Substitutions in a Minibinder Against a DUF302 Protein

The target was a bacterial DUF302 domain-containing protein.

Target sequence: MPVASFHEYARNLSDHLHETLRSGQAKTLVLEVDQRSVTRGQISGLLTFEDQSELHFREFIDVSQPEPKLAFAYHYQGAERELIFRYDNAAHRPSLAIYPHKHIETAVVECPVPTLAGVIDEILKRREL

Starting binder sequence: QKESYYVRLRFVYEGNGKGPAVVRARIKIFKDEKWDEPFKEFERRMTPEEAEKLMEEWLEFLEKALRR

A model of the two together, with the target as the first chain:
């Protein structure tokens, strides 16, 4: 169901993050929540995994918009801070700045709008190898 | 004259899955968009369950306040 408020969005995201911790799939969490209005706010933080890899995440959300995730960045790095992948909608080149895109070691590609849950699933599947 | 207040919640989860879970919860309140100098801040250690309740209570309170 679509969410009606930033509070509801933040609760749903927090529940998923807690489940990831409780299941042992992630080791530590830093979560920061900054509510700006009934529909708007920022959620950011850091998940650390058993192999010392880190997912840094940030979302700026307005649930009243057709595309609620106004800005986002998901940056997954290894134990020595080497980039493994990154999703964001920030400007690196003008033509890519207005579209979601994924950075891999040597390339930048366009992609559908990701979710934090989907990114965590990608990390977990990667770590199973 | 309207005063504006912004609340930032931060939760640091420590020791989860390998012993007693502890959350360092911090609440920062900023007045009139003065982001480099919090008007008030509070920090407490608590359980993950207490942290979830704290977040829910603050967001519910803020949602009601923001609707006015």
């Amino acid at each position: 169901m679509p969410v009606a408020s930033f509070h509801e969005y933040a609760r749903n995201l927090s529940d998923h993050l807690h489940e990831t911790l409780r299941s042992g799939q992630a080791k530590t969490l830093v979560l920061e929540v900054d509510q700006r209005s009934v529909t708007r706010g920022q959620i950011s933080g850091l998940l650390t995994f058993e192999d010392q890899s880190e997912l840094h995440f940030r979302e700026f959300i307005d649930v009243s918009q057709p595309e609620p995730k106004l800005a986002f960045a998901y940056h997954y790095q290894g134990a020595e801070r080497e980039l493994i992948f990154r999703y964001d909608n920030a400007a690196h080149r003008p033509s890519l700045a207005i579209y979601p895109h994924k950075h891999i070691e040597t390339a930048v590609v366009e992609c559908p709008v990701p979710t934090l849950a989907g990114v965590i699933d990608e990390i977990l599947k990667r770590r199973e190898l | 004259q309207k005063e504006s207040y912004y609340v930032r919640l931060r939760f640091v989860y420590e020791g989860n899955g390998k012993g007693p879970a502890v959350v360092r919860a911090r609440i920062k309140i900023f007045k009139d968009e003065k982001w480099d100098e919090p008007f008030k801040e509070f920090e407490r250690r608590m359980t993950p369950e207490e942290a979830e309740k704290l977040m829910e209570e603050w967001l519910e309170f803020l949602e009601k306040a923001l609707r006015r």

All structures and outcomes described here come from computed predictions, not from measurements of binding.

1. When Leu9Phe was introduced into the starting design, the predicted verdict for binding was severe impairment. Leu9, in the binder's first strand, had formed a backbone hydrogen bond with target Val33. With phenylalanine, the binder could not be placed reliably, so poor accommodation of the ring was only a possible explanation. The starting design remained the current lead.

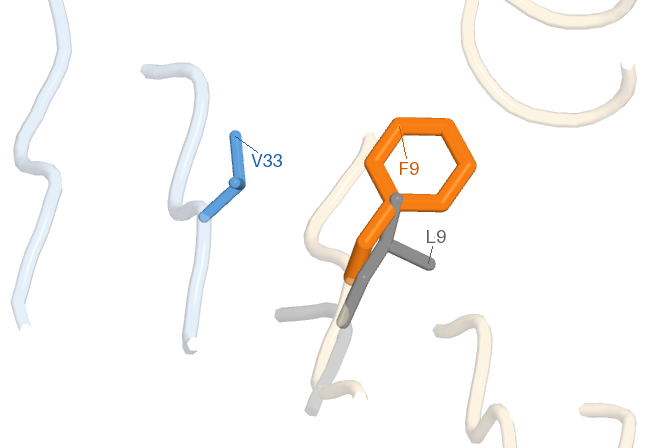
Leu9Phe beside target Val33, with the old side chain in gray, the new one in orange and the target in blue. In every panel, a dashed line is a polar contact in that particular model; the description keeps to bonds found in a majority of the models.

2. With Tyr13Pro/Asn16Asp/Leu66Phe in place, the target was predicted to be engaged less well than by the current lead. Binder Tyr13 had hydrogen-bonded to target His18 and the backbone of Leu29. Proline, which lacks an amide hydrogen, made neither bond, and the binder shifted. Broken strand pairing was a plausible cause, although the other substitutions were not tested separately. All three were discarded.

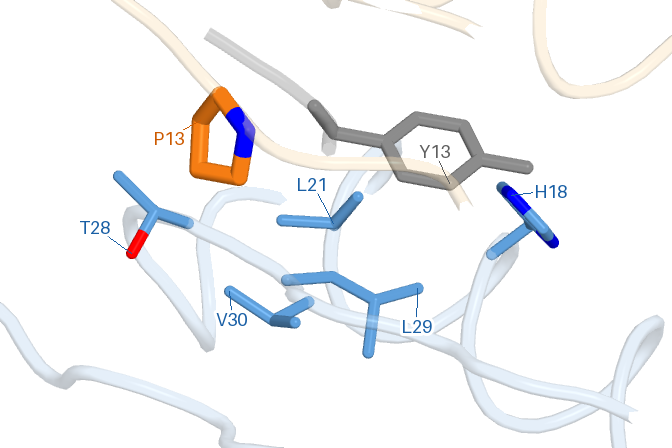
Tyr13Pro with target His18, Leu21, Thr28, Leu29 and Val30.

3. The Tyr5Lys/Tyr6Arg/Glu56Arg variant was built from the current lead and was predicted to be the stronger binder. In the binder's helix, residue 56 exchanged a hydrogen bond to target His7 for a salt bridge with Asp15 and contact with Arg11. Binder Arg6 lay against target Arg36 despite their like charges, while Lys5 only grazed it. The salt bridge may have helped, but its contribution was not isolated. All three substitutions were carried forward.

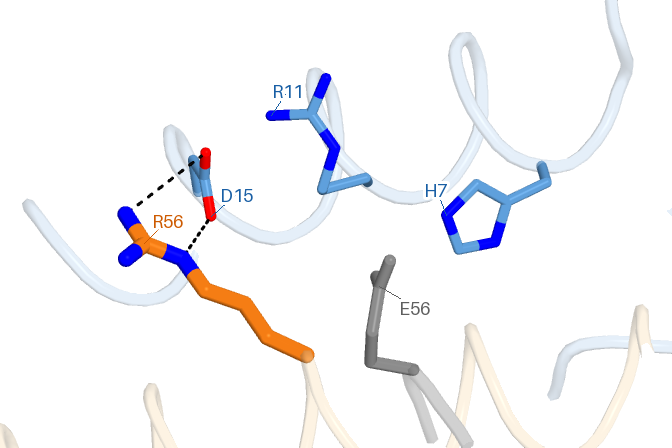
Glu56Arg with target His7, Arg11 and Asp15.

4. Introducing Leu9Asn impaired predicted binding. The strand slipped out of register: binder residue 9 paired with target Gln35 instead of Val33, which now paired with binder Phe11. An additional hydrogen bond from asparagine to target Gln35 may have encouraged the slip. Leucine was retained.

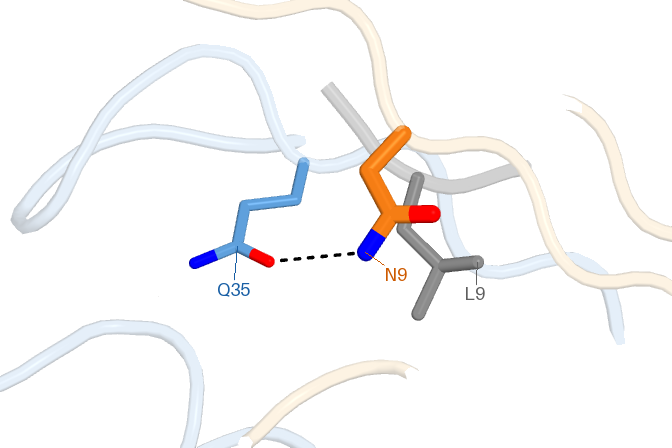
Leu9Asn near target Gln35, with the old binder laid onto the new pose.

5. With Leu66Ile in place, the modelled binder engaged the target better than the current lead did. This helix position still touched target Gln35, Arg36 and Ser37, while binder Arg6 gained a salt bridge with target Asp34. The β-branched side chain perhaps fitted this surface better, though its partners were unchanged. Ile66 was adopted.

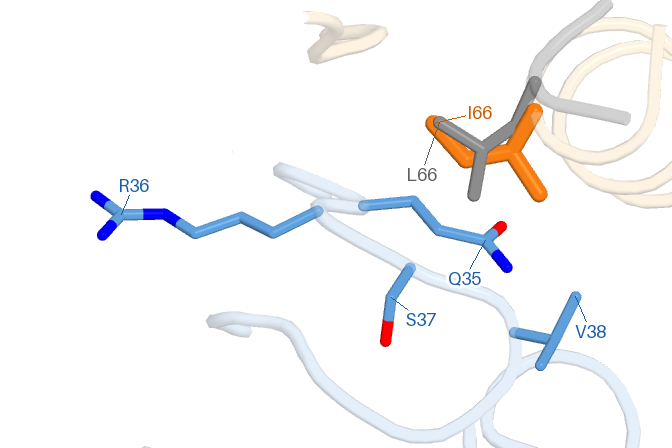
Leu66Ile with target Gln35, Arg36, Ser37 and Val38.

6. The Leu9Ile/Glu63Asp variant, built from the current lead, was computed to be the weaker binder. Binder Ile9 preserved the backbone bond to target Val33, and binder Asp63 stayed against target His7 while adding a hydrogen bond to Gln35. Binder Leu62 lost contact with target Val33, but the contacts offered no clear explanation, and the pair was dropped.

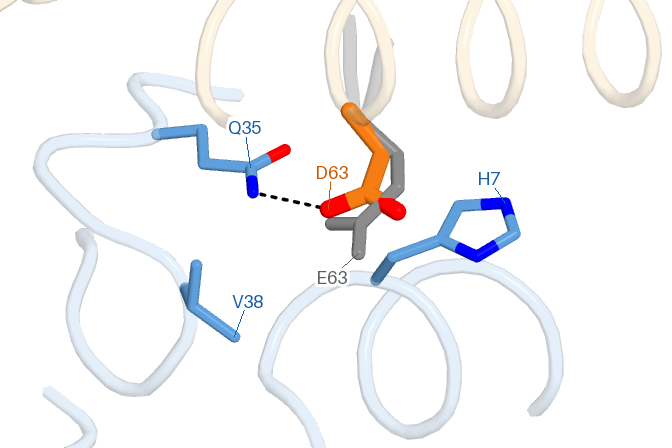
Glu63Asp with target His7, Gln35 and Val38.

7. When Phe11Trp/Ala51Arg was introduced, the prediction was a large impairment. Binder Phe11 had rested against target His18 and Leu29; tryptophan hydrogen-bonded to His18 but lost Leu29. Binder Arg51 also pressed against that histidine, and binder Val12 parted from target Val30. Two enlarged side chains may have crowded one site. Neither was kept.

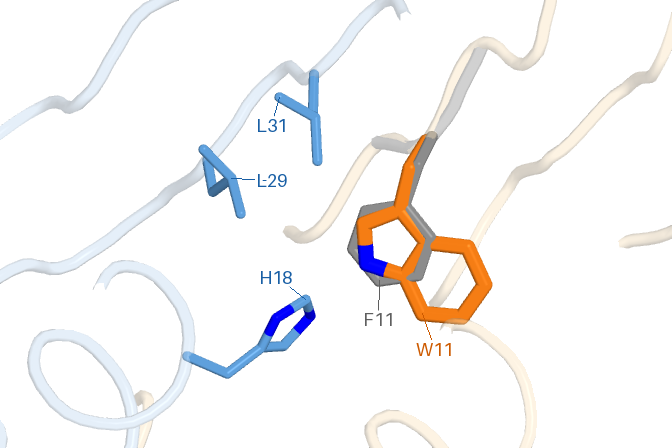
Phe11Trp with target His18, Leu29 and Leu31.

8. With Phe11Gln/Leu62Ala in place, predicted engagement was better than that of the current lead. Binder Gln11 hydrogen-bonded to target His18 and kept its backbone bond to Leu31. Shortening helix residue 62 removed its contact with target Val33, which binder Leu9 now nestled against. Tryptophan had also bonded to the histidine in round 7, so glutamine's smaller size or the repacking may have mattered more than that bond alone. Both substitutions entered the current lead.

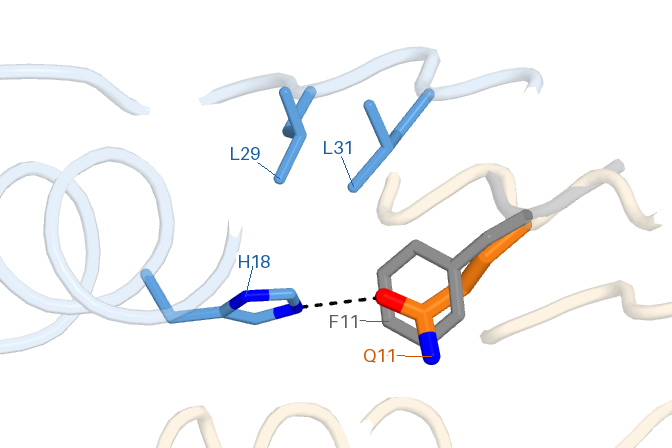
Phe11Gln with target His18, Leu29 and Leu31.

9. The Leu9Ile/Glu33Gly/Trp58Phe variant was predicted to bind neither more strongly nor more weakly than the current lead. Binder Ile9 reproduced leucine's contacts with target Val33, as suited a similar aliphatic residue. Binder positions 33 and 58 had no persistent target contact before or after. The bond from binder Gln11 to target His18 disappeared without evident net cost. The current lead stood.

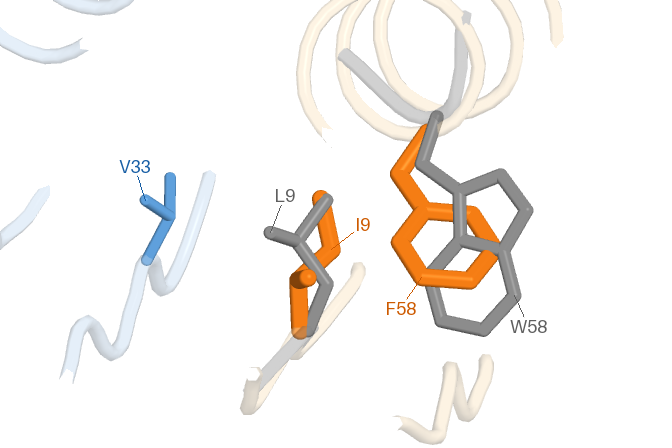
Leu9Ile and Trp58Phe with target Val33.

10. Introducing Gly15Ala/Pro48Ala/Glu49Asp left predicted binding essentially unchanged. In the binder's loop, Ala15 kept the backbone bond to target Lys27 and added packing there. In its helix, Ala48 still met target Leu21 and Arg22, and binder Asp49 formed a salt bridge with that arginine. These additions brought no net advantage and were not retained.

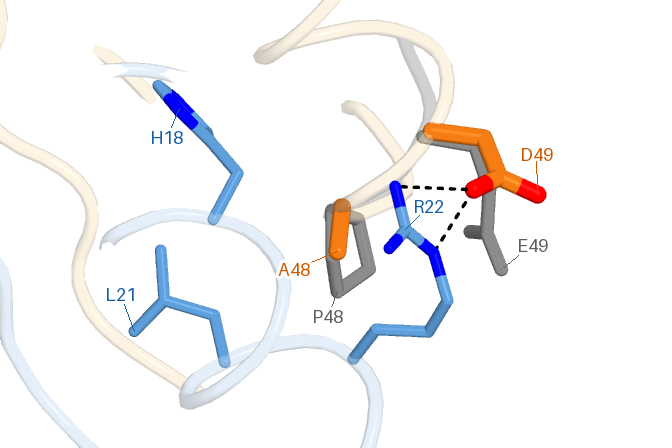
Pro48Ala and Glu49Asp with target His18, Leu21 and Arg22.

11. With Glu52Ala/Glu60Ala in place, the target was predicted to be engaged about as well as by the current lead. Binder Glu52 had formed a salt bridge with target Arg22 but also sat near the negative Asp15. Alanine removed both an attraction and a repulsion, which may have cancelled. Binder residue 60 only brushed target His7 in either form. Neither alanine was adopted.

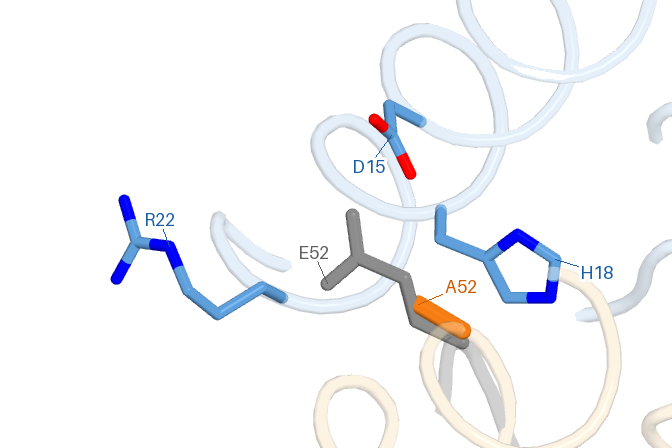
Glu52Ala with target Asp15, His18 and Arg22.

12. The Pro48Ala/Glu49Asp/Glu52Lys variant was, by prediction, neither a stronger nor a weaker binder. Binder Lys52 gave up the salt bridge to target Arg22 and lay against Asp15 and His18, while binder residues 48 and 49 kept their partners. Lying between opposite charges, position 52 apparently accepted either sign. The current lead was unchanged.

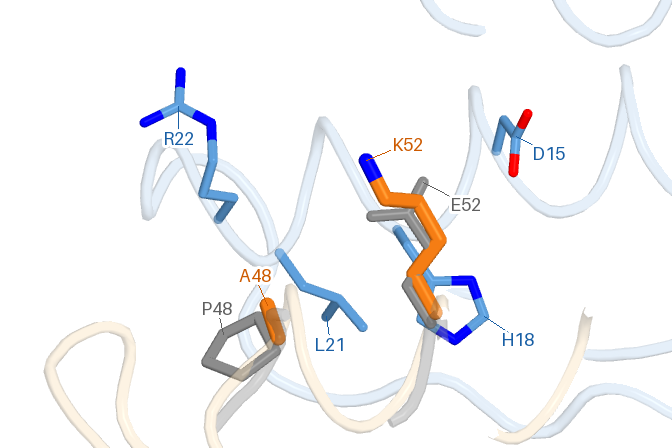
Glu52Lys and Pro48Ala with target Asp15, His18, Leu21 and Arg22.

13. When Lys28Thr/Pro48Ala was introduced, computed binding deteriorated sharply. Binder residues 48 and 49 came away from the target's Leu21–Arg22 patch, and binder Gly15 lost its backbone bond to target Lys27. Ala48 had been tolerated in variants carrying Asp49, so the loss might have reflected that missing neighbor or an indirect effect of binder Thr28, in the second strand and out of steady contact with the target. The pair was rejected.

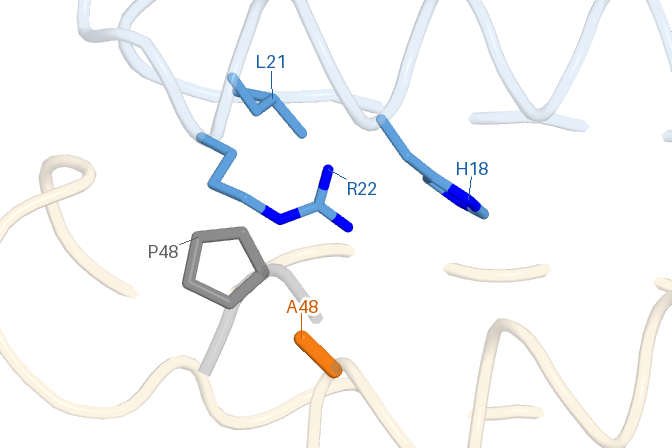
Pro48Ala with target His18, Leu21 and Arg22.

14. With Glu52Lys/Glu63Asp in place, modelled engagement roughly matched that of the current lead, which was kept. Binder Lys52 again met target Asp15 and His18. Binder Asp63, although shorter than glutamate, maintained both the contact with target His7 and the hydrogen bond to Gln35, suggesting that either acid could serve in this background.

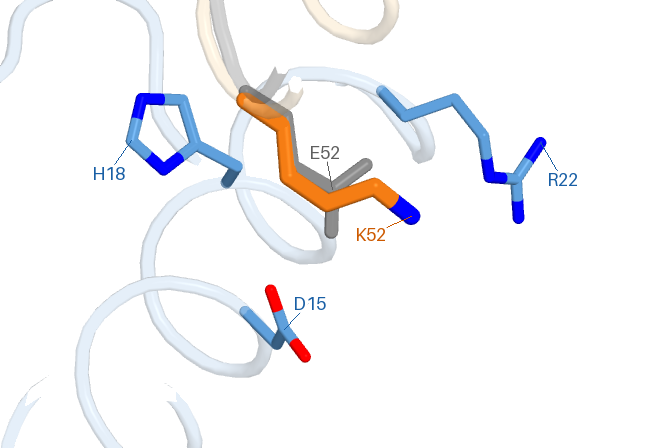
Glu52Lys with target Asp15, His18 and Arg22.

15. The Glu49Arg variant, built from the current lead, was predicted to be much the weaker binder. Binder Glu49 had lain against target Arg22, whereas arginine found no lasting partner. The binder shifted, losing contacts with target Leu21, Lys27 and Val33. Repulsion between the two arginines was the likely cause, and glutamate was retained.

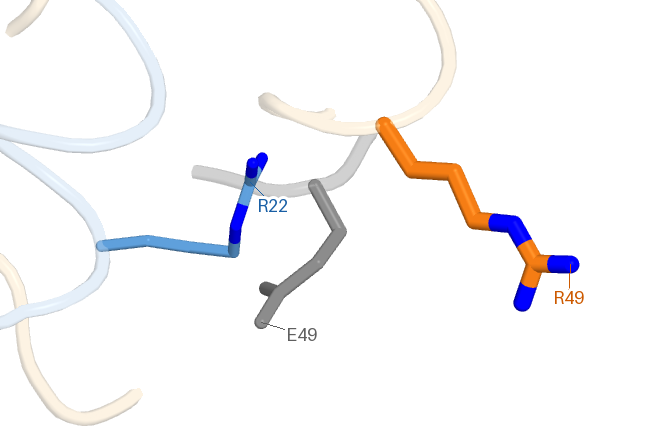
Glu49Arg with target Arg22.

16. Introducing Arg8Glu/Glu60Ala/Ala62Gly produced no appreciable change in predicted binding. At binder position 8, a salt bridge with target Asp34 gave way to neighboring negative charges, while binder positions 60 and 62 had little contact to lose. New contacts from binder Arg6 and Arg10 to target Asp34 and Glu32, respectively, may have compensated. The variant was not carried forward.

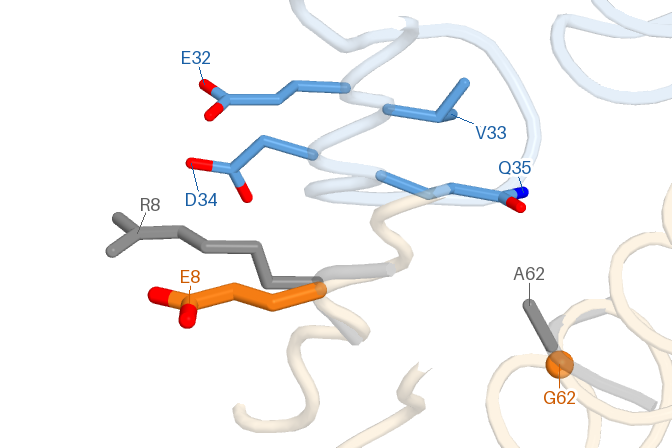
Arg8Glu and Ala62Gly with target Glu32, Val33, Asp34 and Gln35.

17. With Tyr13Asp in place, the target was predicted to be engaged far less well than by the current lead. Binder Asp13 still touched target Leu21 and paired with the backbone of Leu29, so lost contacts did not explain the result. Placing a carboxylate beside these leucines may have carried a desolvation penalty. Tyrosine was kept.

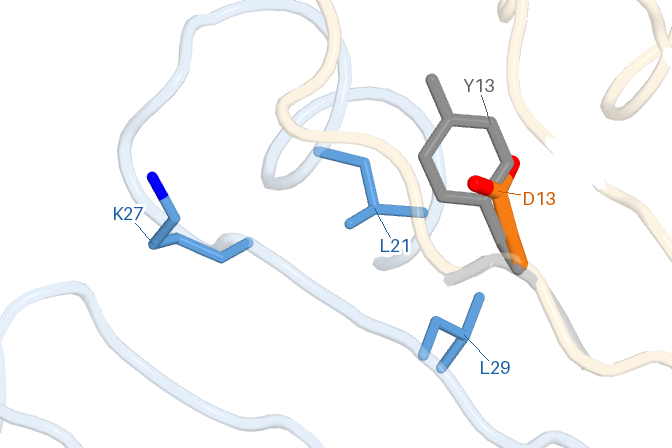
Tyr13Asp with target Leu21, Lys27 and Leu29.

The best design overall came from round 8. It carried Tyr5Lys/Tyr6Arg/Phe11Gln/Glu56Arg/Leu62Ala/Leu66Ile, had a confidently modelled interface and was predicted to bind far better than the starting design.

Final binder sequence: QKESKRVRLRQVYEGNGKGPAVVRARIKIFKDEKWDEPFKEFERRMTPEEAEKLMREWLEFAEKAIRR

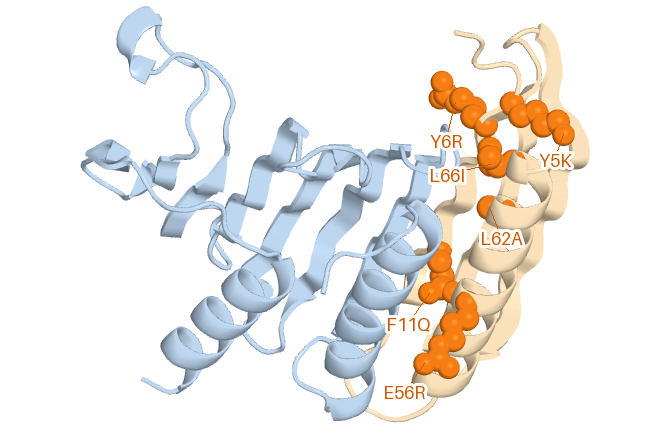
The final complex, with the target in pale blue, the binder in pale orange and side chains differing from the start as orange spheres.

The predictions favored a binder that paired in register with the target's strand, through backbone bonds from binder residues 7, 9, 11, 13 and 15 to target Gln35, Val33, Leu31, Leu29 and Lys27. Along the binder's strand, they favored leucine at 9, with isoleucine tolerated in one background, and tyrosine at 13. Glutamine at 11, facing target His18, was favored in combination with alanine at 62.

On the binder's helix, the predictions favored an acid at 49 beside target Arg22, isoleucine at 66 and, as part of a triple substitution, arginine at 56 opposite target Asp15. Binder Pro48, Met55 and Leu59 supplied nonpolar contacts, while positions 8 and 52 tolerated charge reversal in the combinations tried. The clearest choices to avoid were phenylalanine or asparagine at 9, aspartate at 13 and arginine at 49. Proline at 13, tryptophan at 11 and threonine at 28 were also suspect, although each was tested only alongside other substitutions.